The starting design is an antibody Fv with no well-defined modelled position on its target, the anti-sigma 70 protein of a Caudoviricetes phage. All structures and outcomes here come from computational prediction, not from experiment.

Target sequence: MSSTESTELCRDIVATASILIKFEMCHIMDSQSSFVEFLNAAGFRTVRGKEFSKMSFRKMWERLSPSEIKDILSEFDSRNFDILSTMVER

Starting design: VH: EVQLVESGGGLVQPGGSLRLSCAASGFDFDEYYIHWVRQAPGKGLEWVASIDPDFGDTSYADSVKGRFTISADTSKNTAYLQMNSLRAEDTAVYYCARSKTVFGFLGNPFDYWGQGTLVTVSS VL: DIQMTQSPSSLSASVGDRVTITCRASQSELSSLAWYQQKPGKAPKLLIYSATRLQSGVPSRFSGSRSGTDFTLTISSLQPEDFATYYCQQYYLLSPGVTFGQGTKVEIK

In silico complex, binder last:
């Protein structure tokens, strides 16, 4: 079961992606490496206070249940997450 | 310029083996899933297998499990499909394709496809 | 298992017609949908991703929509280069495994 702290970090990252989409800066999310570099430069850190690697970024998402992921994505309008997914049922 | 070039197709007898290659260029190979999708003559598209070259995770369609093995060599920017115990129903054009790995848990569309290579399994 | 039912299997239309193709999923939870165009002897080309988003370089006459488990590809004014076979593709959140629809062949009337 993911911690509340981990879930809230994931929400902040999804919100950041939404902002990048709104400002037509989607190229930052063209690869996992470029997105991770951006998050670190923007001051995001893991729940343990470390810089993200590609591995720690992937594992953070893998700890979430499908329902937790669905809840996070549903908080943001699908128009704001066009690159991420439309997996959230309407 | 993104390129995916399949090779290794040909004629093979039932029960035989064949190895397909998918040579990639123009993008960071280990940032994308690589997929094999096949299309039998006059038929639709059928997903076969996928690999994450960076982490080595693989997935297979039920129709090929135990007979086909997908692999990747990141030093050569090449994915492979080892096909063993081939059957007539494996006859198809085999495409390789890529998809992004931005969130490693989210599925993504196949945004670029190679030209395909024909595999014919016939007596 | 998640099943995709694509309809119609074929249709005939004239240049300028509005064309609608549908895919129905048995389940839509934790999955996404894309539309592809394939011309004879060529590889598929991505048209629409995330059910409604137009891929770069694709003409604006193509659009996608979703209502529950029903997904629709619309060509607002069919052009000569649009005669092709169209496939929907559902892919799953936690796996690269995918399911393709059976295809819809769009032919000139």
């Amino acid at each position: 079961m993911s911690s509340t702290e981990s879930t809230e970090l994931c929400r902040d990252i999804v919100a950041t992606a939404s902002i990048l989409i709104k400002f037509e800066m989607c190229h930052i999310m063209d690869s996992q490496s470029s997105f991770v570099e951006f998050l670190n430069a923007a001051g995001f850190r893991t729940v343990r206070g470390k810089e993200f690697s590609k591995m720690s970024f992937r594992k953070m998402w893998e700890r979430l249940s499908p329902s937790e992921i669905k809840d996070i994505l549903s908080e943001f309008d699908s128009r704001n997450f066009d690159i991420l997914s439309t997996m959230v049922e309407r | 310029e993104v390129q995916l070039v399949e090779s290794g197709g040909g004629l093979v007898q039932p029960g035989g083996s064949l190895r397909l290659s998918c040579a990639a260029s123009g993008f960071d190979f280990d940032e994308y899933y690589i997929h094999w999708v096949r299309q039998a003559p006059g038929k639709g598209l059928e997903w076969v297998a996928s690999i994450d070259p960076d982490f080595g995770d693989t997935s297979y369609a039920d129709s090929v499990k135990g007979r086909f093995t997908i692999s990747a060599d990141t030093s050569k920017n090449t994915a492979y499909l080892q096909m063993n115990s081939l059957r007539a129903e494996d006859t198809a054009v085999y495409y390789c394709a890529r998809s992004k790995t931005v969130f490693g848990f989210l599925g993504n569309p196949f945004d670029y496809w190679g030209q395909g290579t024909l595999v014919t399994v016939s007596s | 298992d998640i099943q995709m039912t694509q309809s119609p299997s074929s249709l005939s239309a004239s240049v300028g017609d509005r064309v609608t193709i549908t895919c129905r999923a048995s389940q839509s939870e934790l999955s996404s949908l894309a539309w592809y165009q394939q011309k004879p002897g060529k590889a598929p080309k991505l048209l629409i991703y995330s059910a409604t988003r137009l891929q770069s370089g694709v003409p604006s006459r193509f659009s996608g929509s979703r209502s529950g488990t029903d997904f629709t590809l619309t060509i607002s004014s069919l052009q000569p280069e649009d005669f092709a076979t169209y496939y929907c593709q559902q892919y799953y959140l936690l796996s690269p495994g995918v399911t393709f629809g059976q295809g819809t062949k769009v032919e000139i009337k």

HC and LC mark the binder's heavy and light chains, each numbered sequentially rather than by an antibody scheme. Every design is compared with its parent, the best design so far.

## Design 1: HC 55

Q: What does HC p.Phe55Trp, a larger aromatic ring in CDR-H2, do?

A: Predicted binding is weaker. Neither version docks reliably, so contacts cannot explain why.

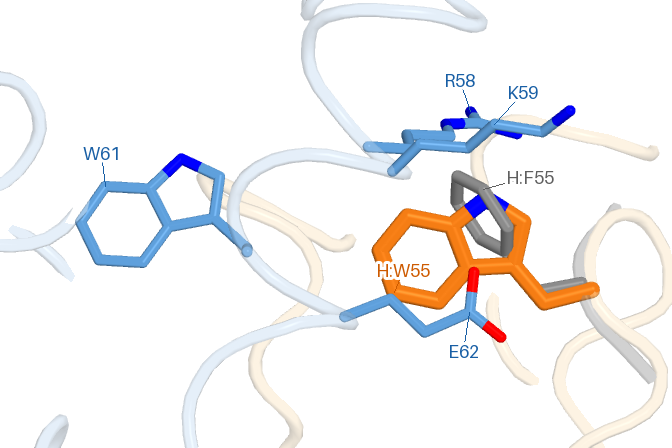
HC p.Phe55Trp near target Arg58 and Trp61, with the old binder overlaid on the new pose (old side chain gray, new orange, target blue). The close-ups each come from a single predicted structure, whose polar contacts are dashed; the text counts only contacts that most of the models share.

## Design 2: HC 105

Q: How does HC p.Phe105Asn fare, trading a CDR-H3 ring for a small amide?

A: It is predicted to bind worse. Losing hydrophobic surface may matter, though the pose remains uncertain.

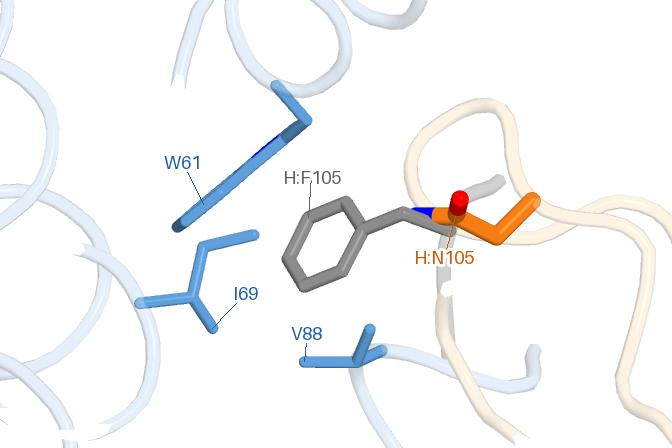
HC p.Phe105Asn near target Trp61, Ile69 and Val88.

## Design 3: HC 31

Q: What if HC p.Glu31Arg turns a negative charge in CDR-H1 positive?

A: The design is inferior by the score. An acid may be preferred here, but no dependable pose confirms that.

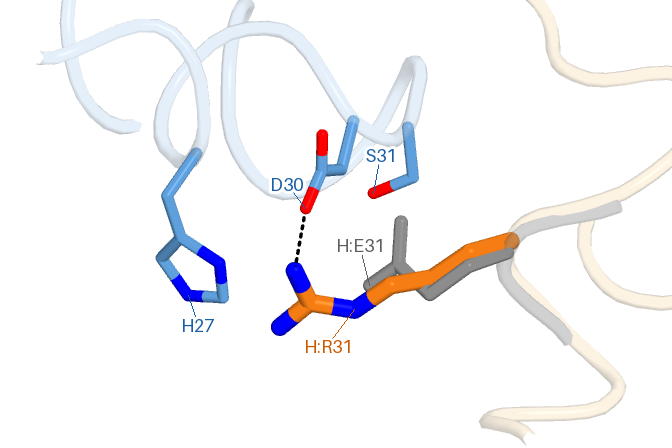
HC p.Glu31Arg near target His27, Asp30 and Ser31, with the old binder overlaid on the new pose.

## Design 4: HC 52 and LC 28

Q: HC p.Asp52Thr removes a CDR-H2 acid, and LC p.Ser28Arg adds a base to CDR-L1. What follows?

A: Predicted binding is about the same, the pose is still unsettled, and the parent stays.

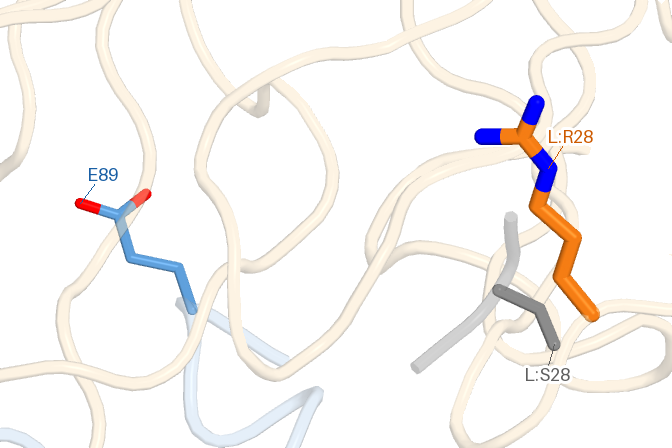
LC p.Ser28Arg near target Glu89.

## Design 5: LC 32

Q: What comes of adding an acid to CDR-L1 with LC p.Ser32Glu?

A: The design is roughly level by the score. It finds no clear placement and is not kept.

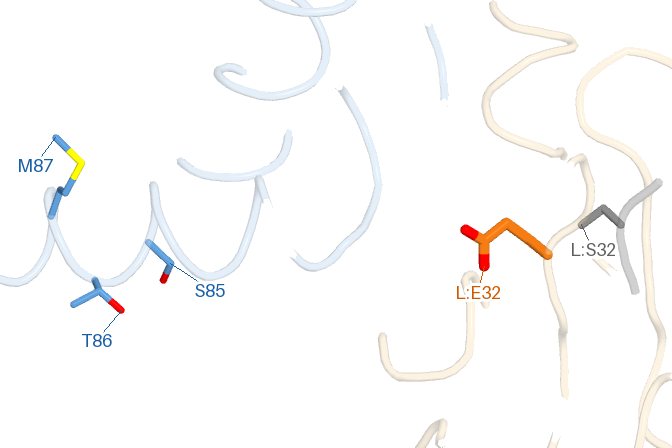
LC p.Ser32Glu near target Ser85, Thr86 and Met87.

## Design 6: LC 50

Q: What happens when LC p.Ser50Gly removes a small polar side chain from CDR-L2?

A: Predicted binding is stronger, and this becomes the parent. A defined pose emerges, with LC Gly50 grazing target Asp82 and Thr86. Glycine's small size or backbone freedom may let the surrounding surfaces meet.

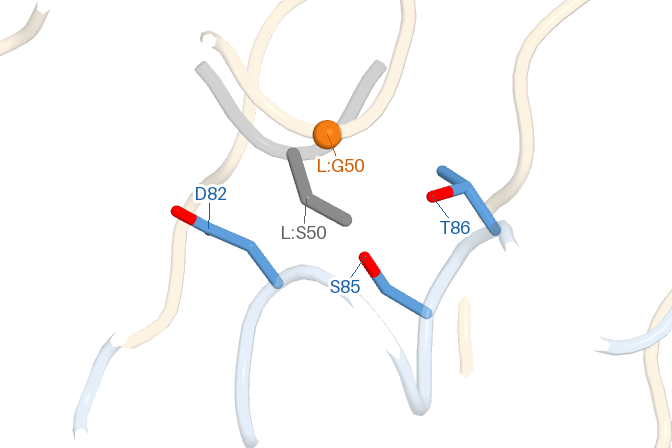
LC p.Ser50Gly near target Asp82, Ser85 and Thr86.

## Design 7: LC 49 and 50

Q: Framework residue LC Tyr49 rests against target Thr86 and Met87, beside the lightly touching LC Gly50. What do LC p.Tyr49Asp and LC p.Gly50Gln do?

A: The pair is predicted to bind worse, and the pose becomes uncertain. Lost aromatic packing or crowding by glutamine could be responsible.

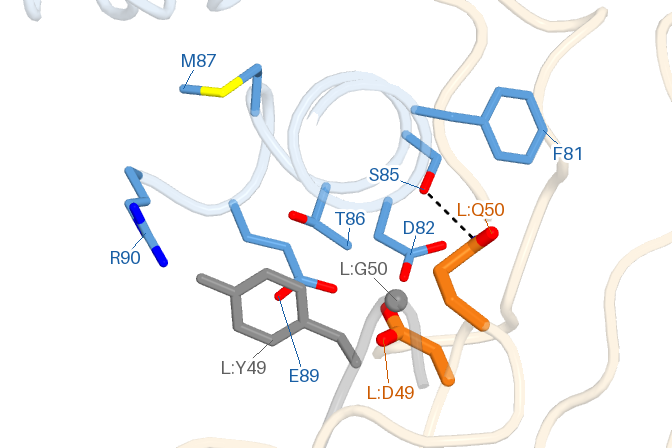
LC p.Tyr49Asp and LC p.Gly50Gln near target Asp82, Thr86 and Met87.

## Design 8: HC 103 and 104

Q: In CDR-H3, HC Phe103 nestles among target Ala17, Phe35, Phe57 and Trp61, while HC Gly104 skims target Gln32 and Arg58. How do HC p.Phe103Ile and HC p.Gly104Ser fare?

A: Predicted binding is far weaker, with no reliable pose. Branched isoleucine may fit that aromatic pocket less well than a flat ring, although serine could also contribute.

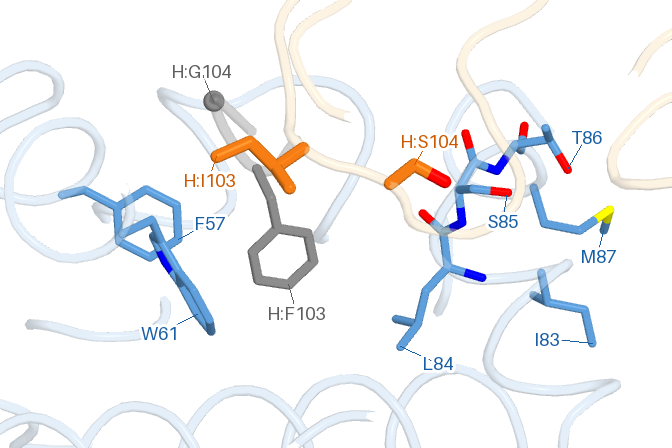
HC p.Phe103Ile and HC p.Gly104Ser overlaid on the parent's pose, near target Phe57, Trp61 and Met87.

## Design 9: HC 108 and LC 49

Q: HC Asn108 in CDR-H3 brushes target Ser85 and Thr86. What if HC p.Asn108Leu accompanies LC p.Tyr49Asp, which removes the ring lying against target Thr86 and Met87?

A: This is inferior by the score and loses its clear placement. Both designs with LC Asp49 fall behind, suggesting that charge suits this spot poorly, but neither isolates it.

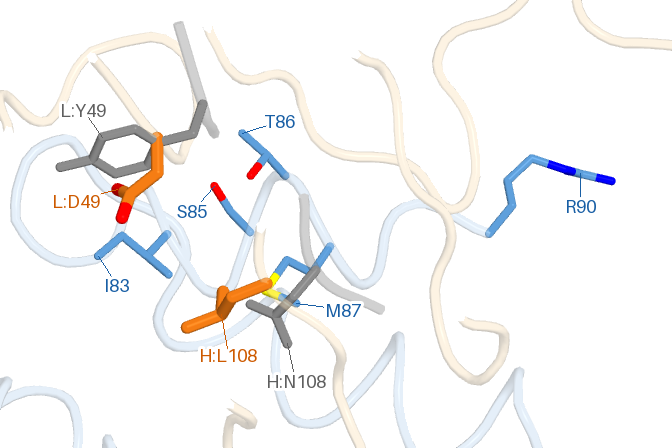
LC p.Tyr49Asp and HC p.Asn108Leu near target Ser85, Thr86 and Met87.

## Design 10: HC 100 and LC 50

Q: HC Lys100 in CDR-H3 hydrogen-bonds to the backbone of target Asp30. What follows from HC p.Lys100Arg plus LC p.Gly50Ser, which restores serine beside target Asp82 and Thr86?

A: Predicted binding weakens, and the docking turns uncertain. Undoing the glycine replacement may be explanation enough, leaving arginine's effect unknown.

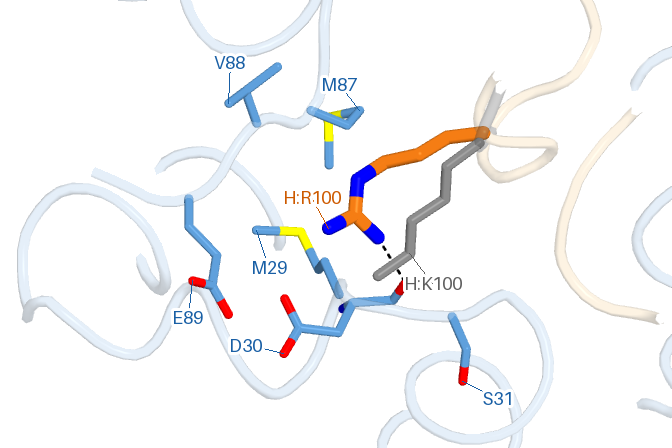
HC p.Lys100Arg near target Asp30, Met87 and Glu89.

## Design 11: HC 109

Q: HC Pro109 in CDR-H3 makes glancing contact with target Ser85 and Thr86. What does HC p.Pro109Tyr do?

A: It is predicted to bind worse and has no settled pose. Proline's rigidity may shape the loop, or tyrosine may be too bulky.

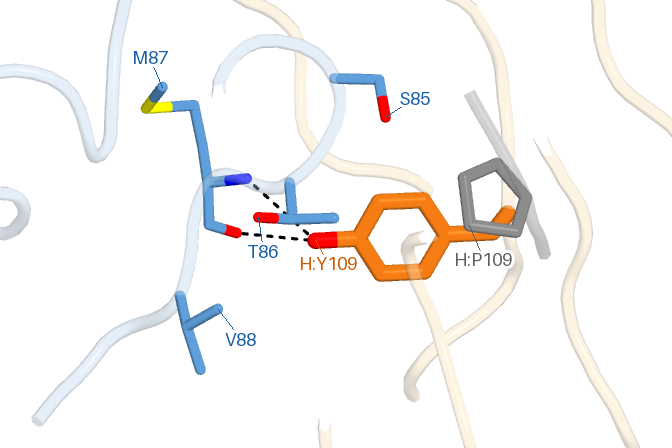
HC p.Pro109Tyr near target Ser85, Thr86 and Val88.

## Design 12: HC 31 and LC 29

Q: HC Glu31 touches target Ser31, hydrogen-bonds to Ser33 and the Gln32 backbone, and forms a salt bridge with Lys54. LC Glu29 in CDR-L1 pairs with target Lys70. What about HC p.Glu31Tyr with LC p.Glu29Arg?

A: The design is far inferior by the score, without a dependable pose. Both target lysines lose these acidic partners, a likely cause, and arginine may add repulsion.

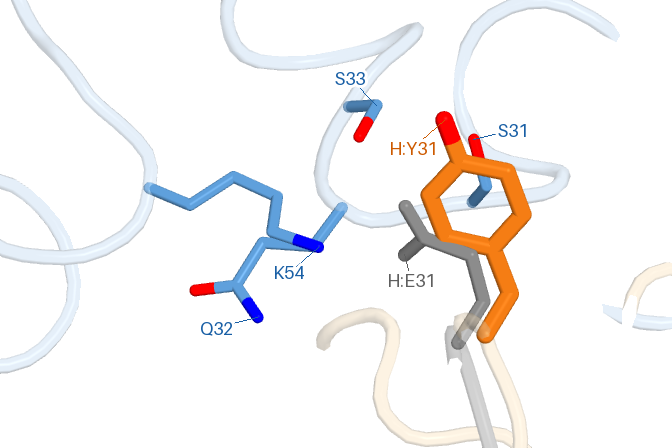
HC p.Glu31Tyr overlaid on the parent's pose, near target Ser31, Gln32, Ser33 and Lys54.

## Design 13: HC 101 and 104

Q: HC Thr101 only grazes target Gln32, and HC Gly104 skims target Gln32 and Arg58. How do HC p.Thr101Ile and HC p.Gly104Tyr fare in CDR-H3?

A: Predicted binding is far stronger, and both carry forward. HC Ile101 and target Gln32 share a hydrogen bond between their backbones. HC Tyr104 lies against target Arg58, Trp61 and Glu62, while HC Phe105 gains contact with target Leu73. The tyrosine plausibly covers helical surface that glycine leaves bare, but the credit cannot be divided.

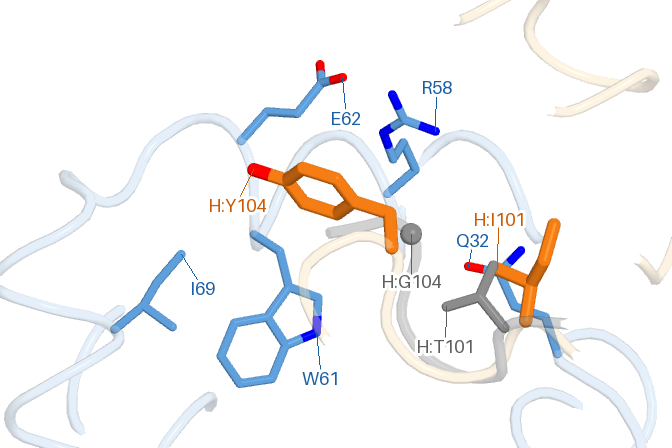
HC p.Gly104Tyr and HC p.Thr101Ile near target Gln32, Arg58, Trp61 and Glu62.

## Design 14: HC 31

Q: HC Glu31 still engages target Ser31, Gln32, Ser33 and Lys54. What does HC p.Glu31Tyr do alone?

A: It is predicted to bind worse. Tyrosine touches target Ser31 and Ser33, but the hydrogen bonds and salt bridge disappear, and HC Val102 loses target Phe35. As with the earlier arginine, the likely problem is that this polar site favors a carboxylate.

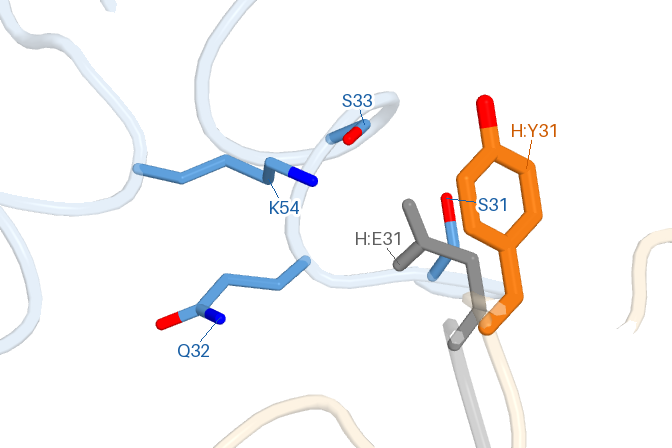
HC p.Glu31Tyr near target Ser31, Gln32, Ser33 and Lys54.

## Design 15: HC 102 and LC 30

Q: HC Val102 in CDR-H3 contacts target Met29 and Phe35, and LC Leu30 in CDR-L1 contacts target Lys70 and Leu73. What if HC p.Val102Ile and LC p.Leu30Phe enlarge both?

A: The result is superior by the score and becomes the parent. HC Ile102 adds contact with target Ser31 and Met87, plus a backbone hydrogen bond to Gln32. LC Phe30 keeps only target Lys70, while framework LC Arg66 now reaches target Asn80. Either replacement could be improving the fit.

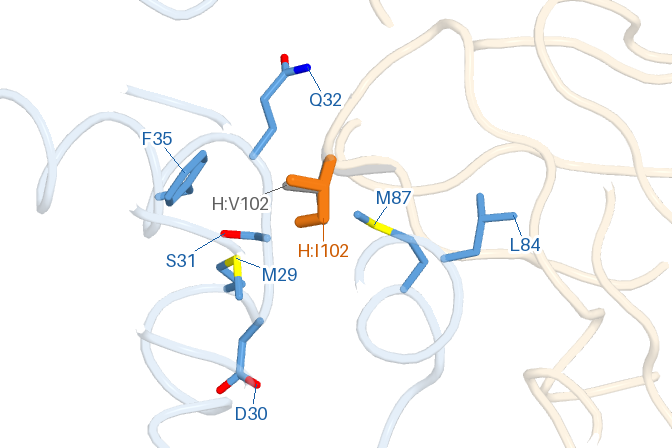
HC p.Val102Ile near target Met29, Ser31, Phe35 and Met87.

## Design 16: HC 100 and 103

Q: HC Lys100 now leans on target Asp30 and Met87, and HC Phe103 sits among target Ile13, Ala17, Phe35, Phe57, Trp61 and Met87. What do HC p.Lys100Pro and HC p.Phe103Leu do?

A: Predicted binding is far weaker. Proline touches target Val88, and leucine retains only target Phe57 and Trp61. HC Ile102 loses target Met29 and its bond to Gln32, and LC Arg66 loses target Asn80. An underfilled pocket would fit both this result and design 8, though proline may also distort the loop.

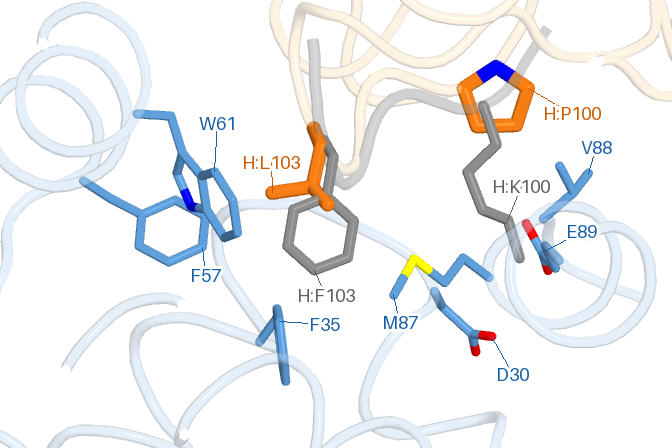
HC p.Phe103Leu and HC p.Lys100Pro near target Phe35, Phe57, Trp61 and Val88.

## Design 17: HC 102

Q: HC Ile102 engages target Met29, Ser31, Gln32, Phe35 and Met87. What happens on reverting it with HC p.Ile102Val?

A: Predicted binding is essentially unchanged, and the parent keeps isoleucine. Valine still reaches target Met29, Phe35 and Met87. This points to LC Phe30 as the likelier source of design 15's gain, although its own contacts do not explain why.

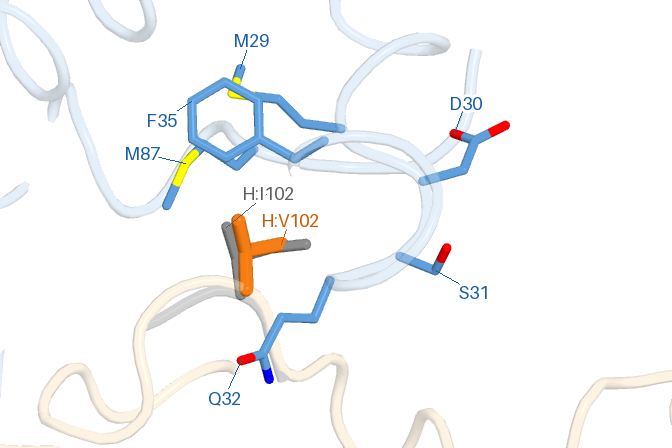
HC p.Ile102Val near target Met29, Phe35 and Met87.

## Design 18: HC 31 and 100

Q: HC p.Glu31Asp shortens the acid bonded to target Gln32, Ser33 and Lys54, while HC p.Lys100Pro replaces the lysine against target Asp30 and Met87. How does the pair fare?

A: It is predicted to bind worse. Aspartate keeps the bonds to target Ser33 and Lys54 and adds one to Ser31, but misses the Gln32 backbone. Proline touches only target Met87. Shorter reach, the proline or both could account for the drop.

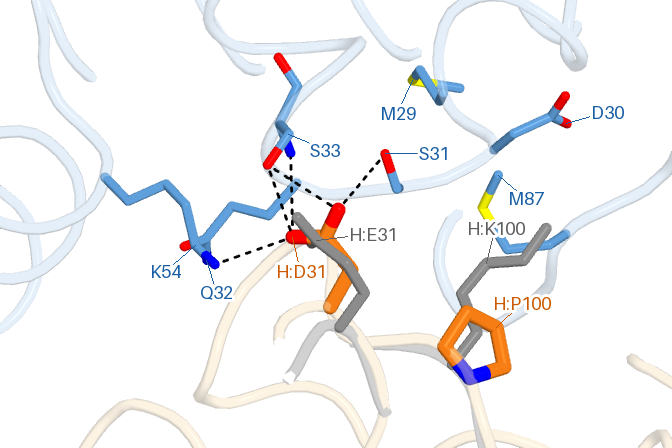
HC p.Glu31Asp and HC p.Lys100Pro near target Asp30, Ser33, Lys54 and Met87.

## What the predictions favor

Design 15 is the best overall, predicted to bind far better than the start. It carries HC p.Thr101Ile, HC p.Val102Ile, HC p.Gly104Tyr, LC p.Leu30Phe and LC p.Ser50Gly.

Final design: VH: EVQLVESGGGLVQPGGSLRLSCAASGFDFDEYYIHWVRQAPGKGLEWVASIDPDFGDTSYADSVKGRFTISADTSKNTAYLQMNSLRAEDTAVYYCARSKIIFYFLGNPFDYWGQGTLVTVSS VL: DIQMTQSPSSLSASVGDRVTITCRASQSEFSSLAWYQQKPGKAPKLLIYGATRLQSGVPSRFSGSRSGTDFTLTISSLQPEDFATYYCQQYYLLSPGVTFGQGTKVEIK

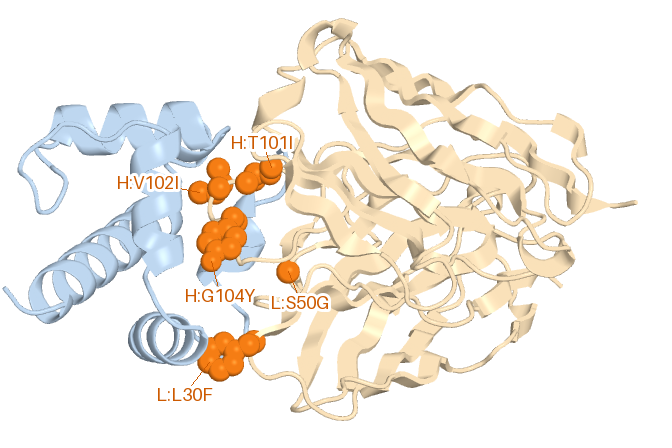
The final complex, with the target pale blue, the binder pale orange and side chains that differ from the start as orange spheres.

The predictions favor a hydrophobic, aromatic CDR-H3 against the target's helices. HC Phe103 fills the pocket around target Phe35, Phe57 and Trp61, with HC Tyr104 and HC Phe105 covering adjacent surface. HC Ile101 supplies a backbone hydrogen bond, and HC 102 accepts valine or isoleucine.

Around this core, they favor acids facing the target's basic residues: HC Glu31 and HC Asp54 toward target Lys54, and HC Asp52 and HC Asp57 toward target Arg58. The light chain does best with glycine at LC 50, and probably with rings at LC 30 and LC 49.

The replacements to avoid are arginine or tyrosine at HC 31, tryptophan at HC 55, asparagine at HC 105 and tyrosine at HC 109. Paired replacements also argue, less firmly, against proline at HC 100, arginine at LC 29, aspartate at LC 49 and an aliphatic side chain in place of HC Phe103.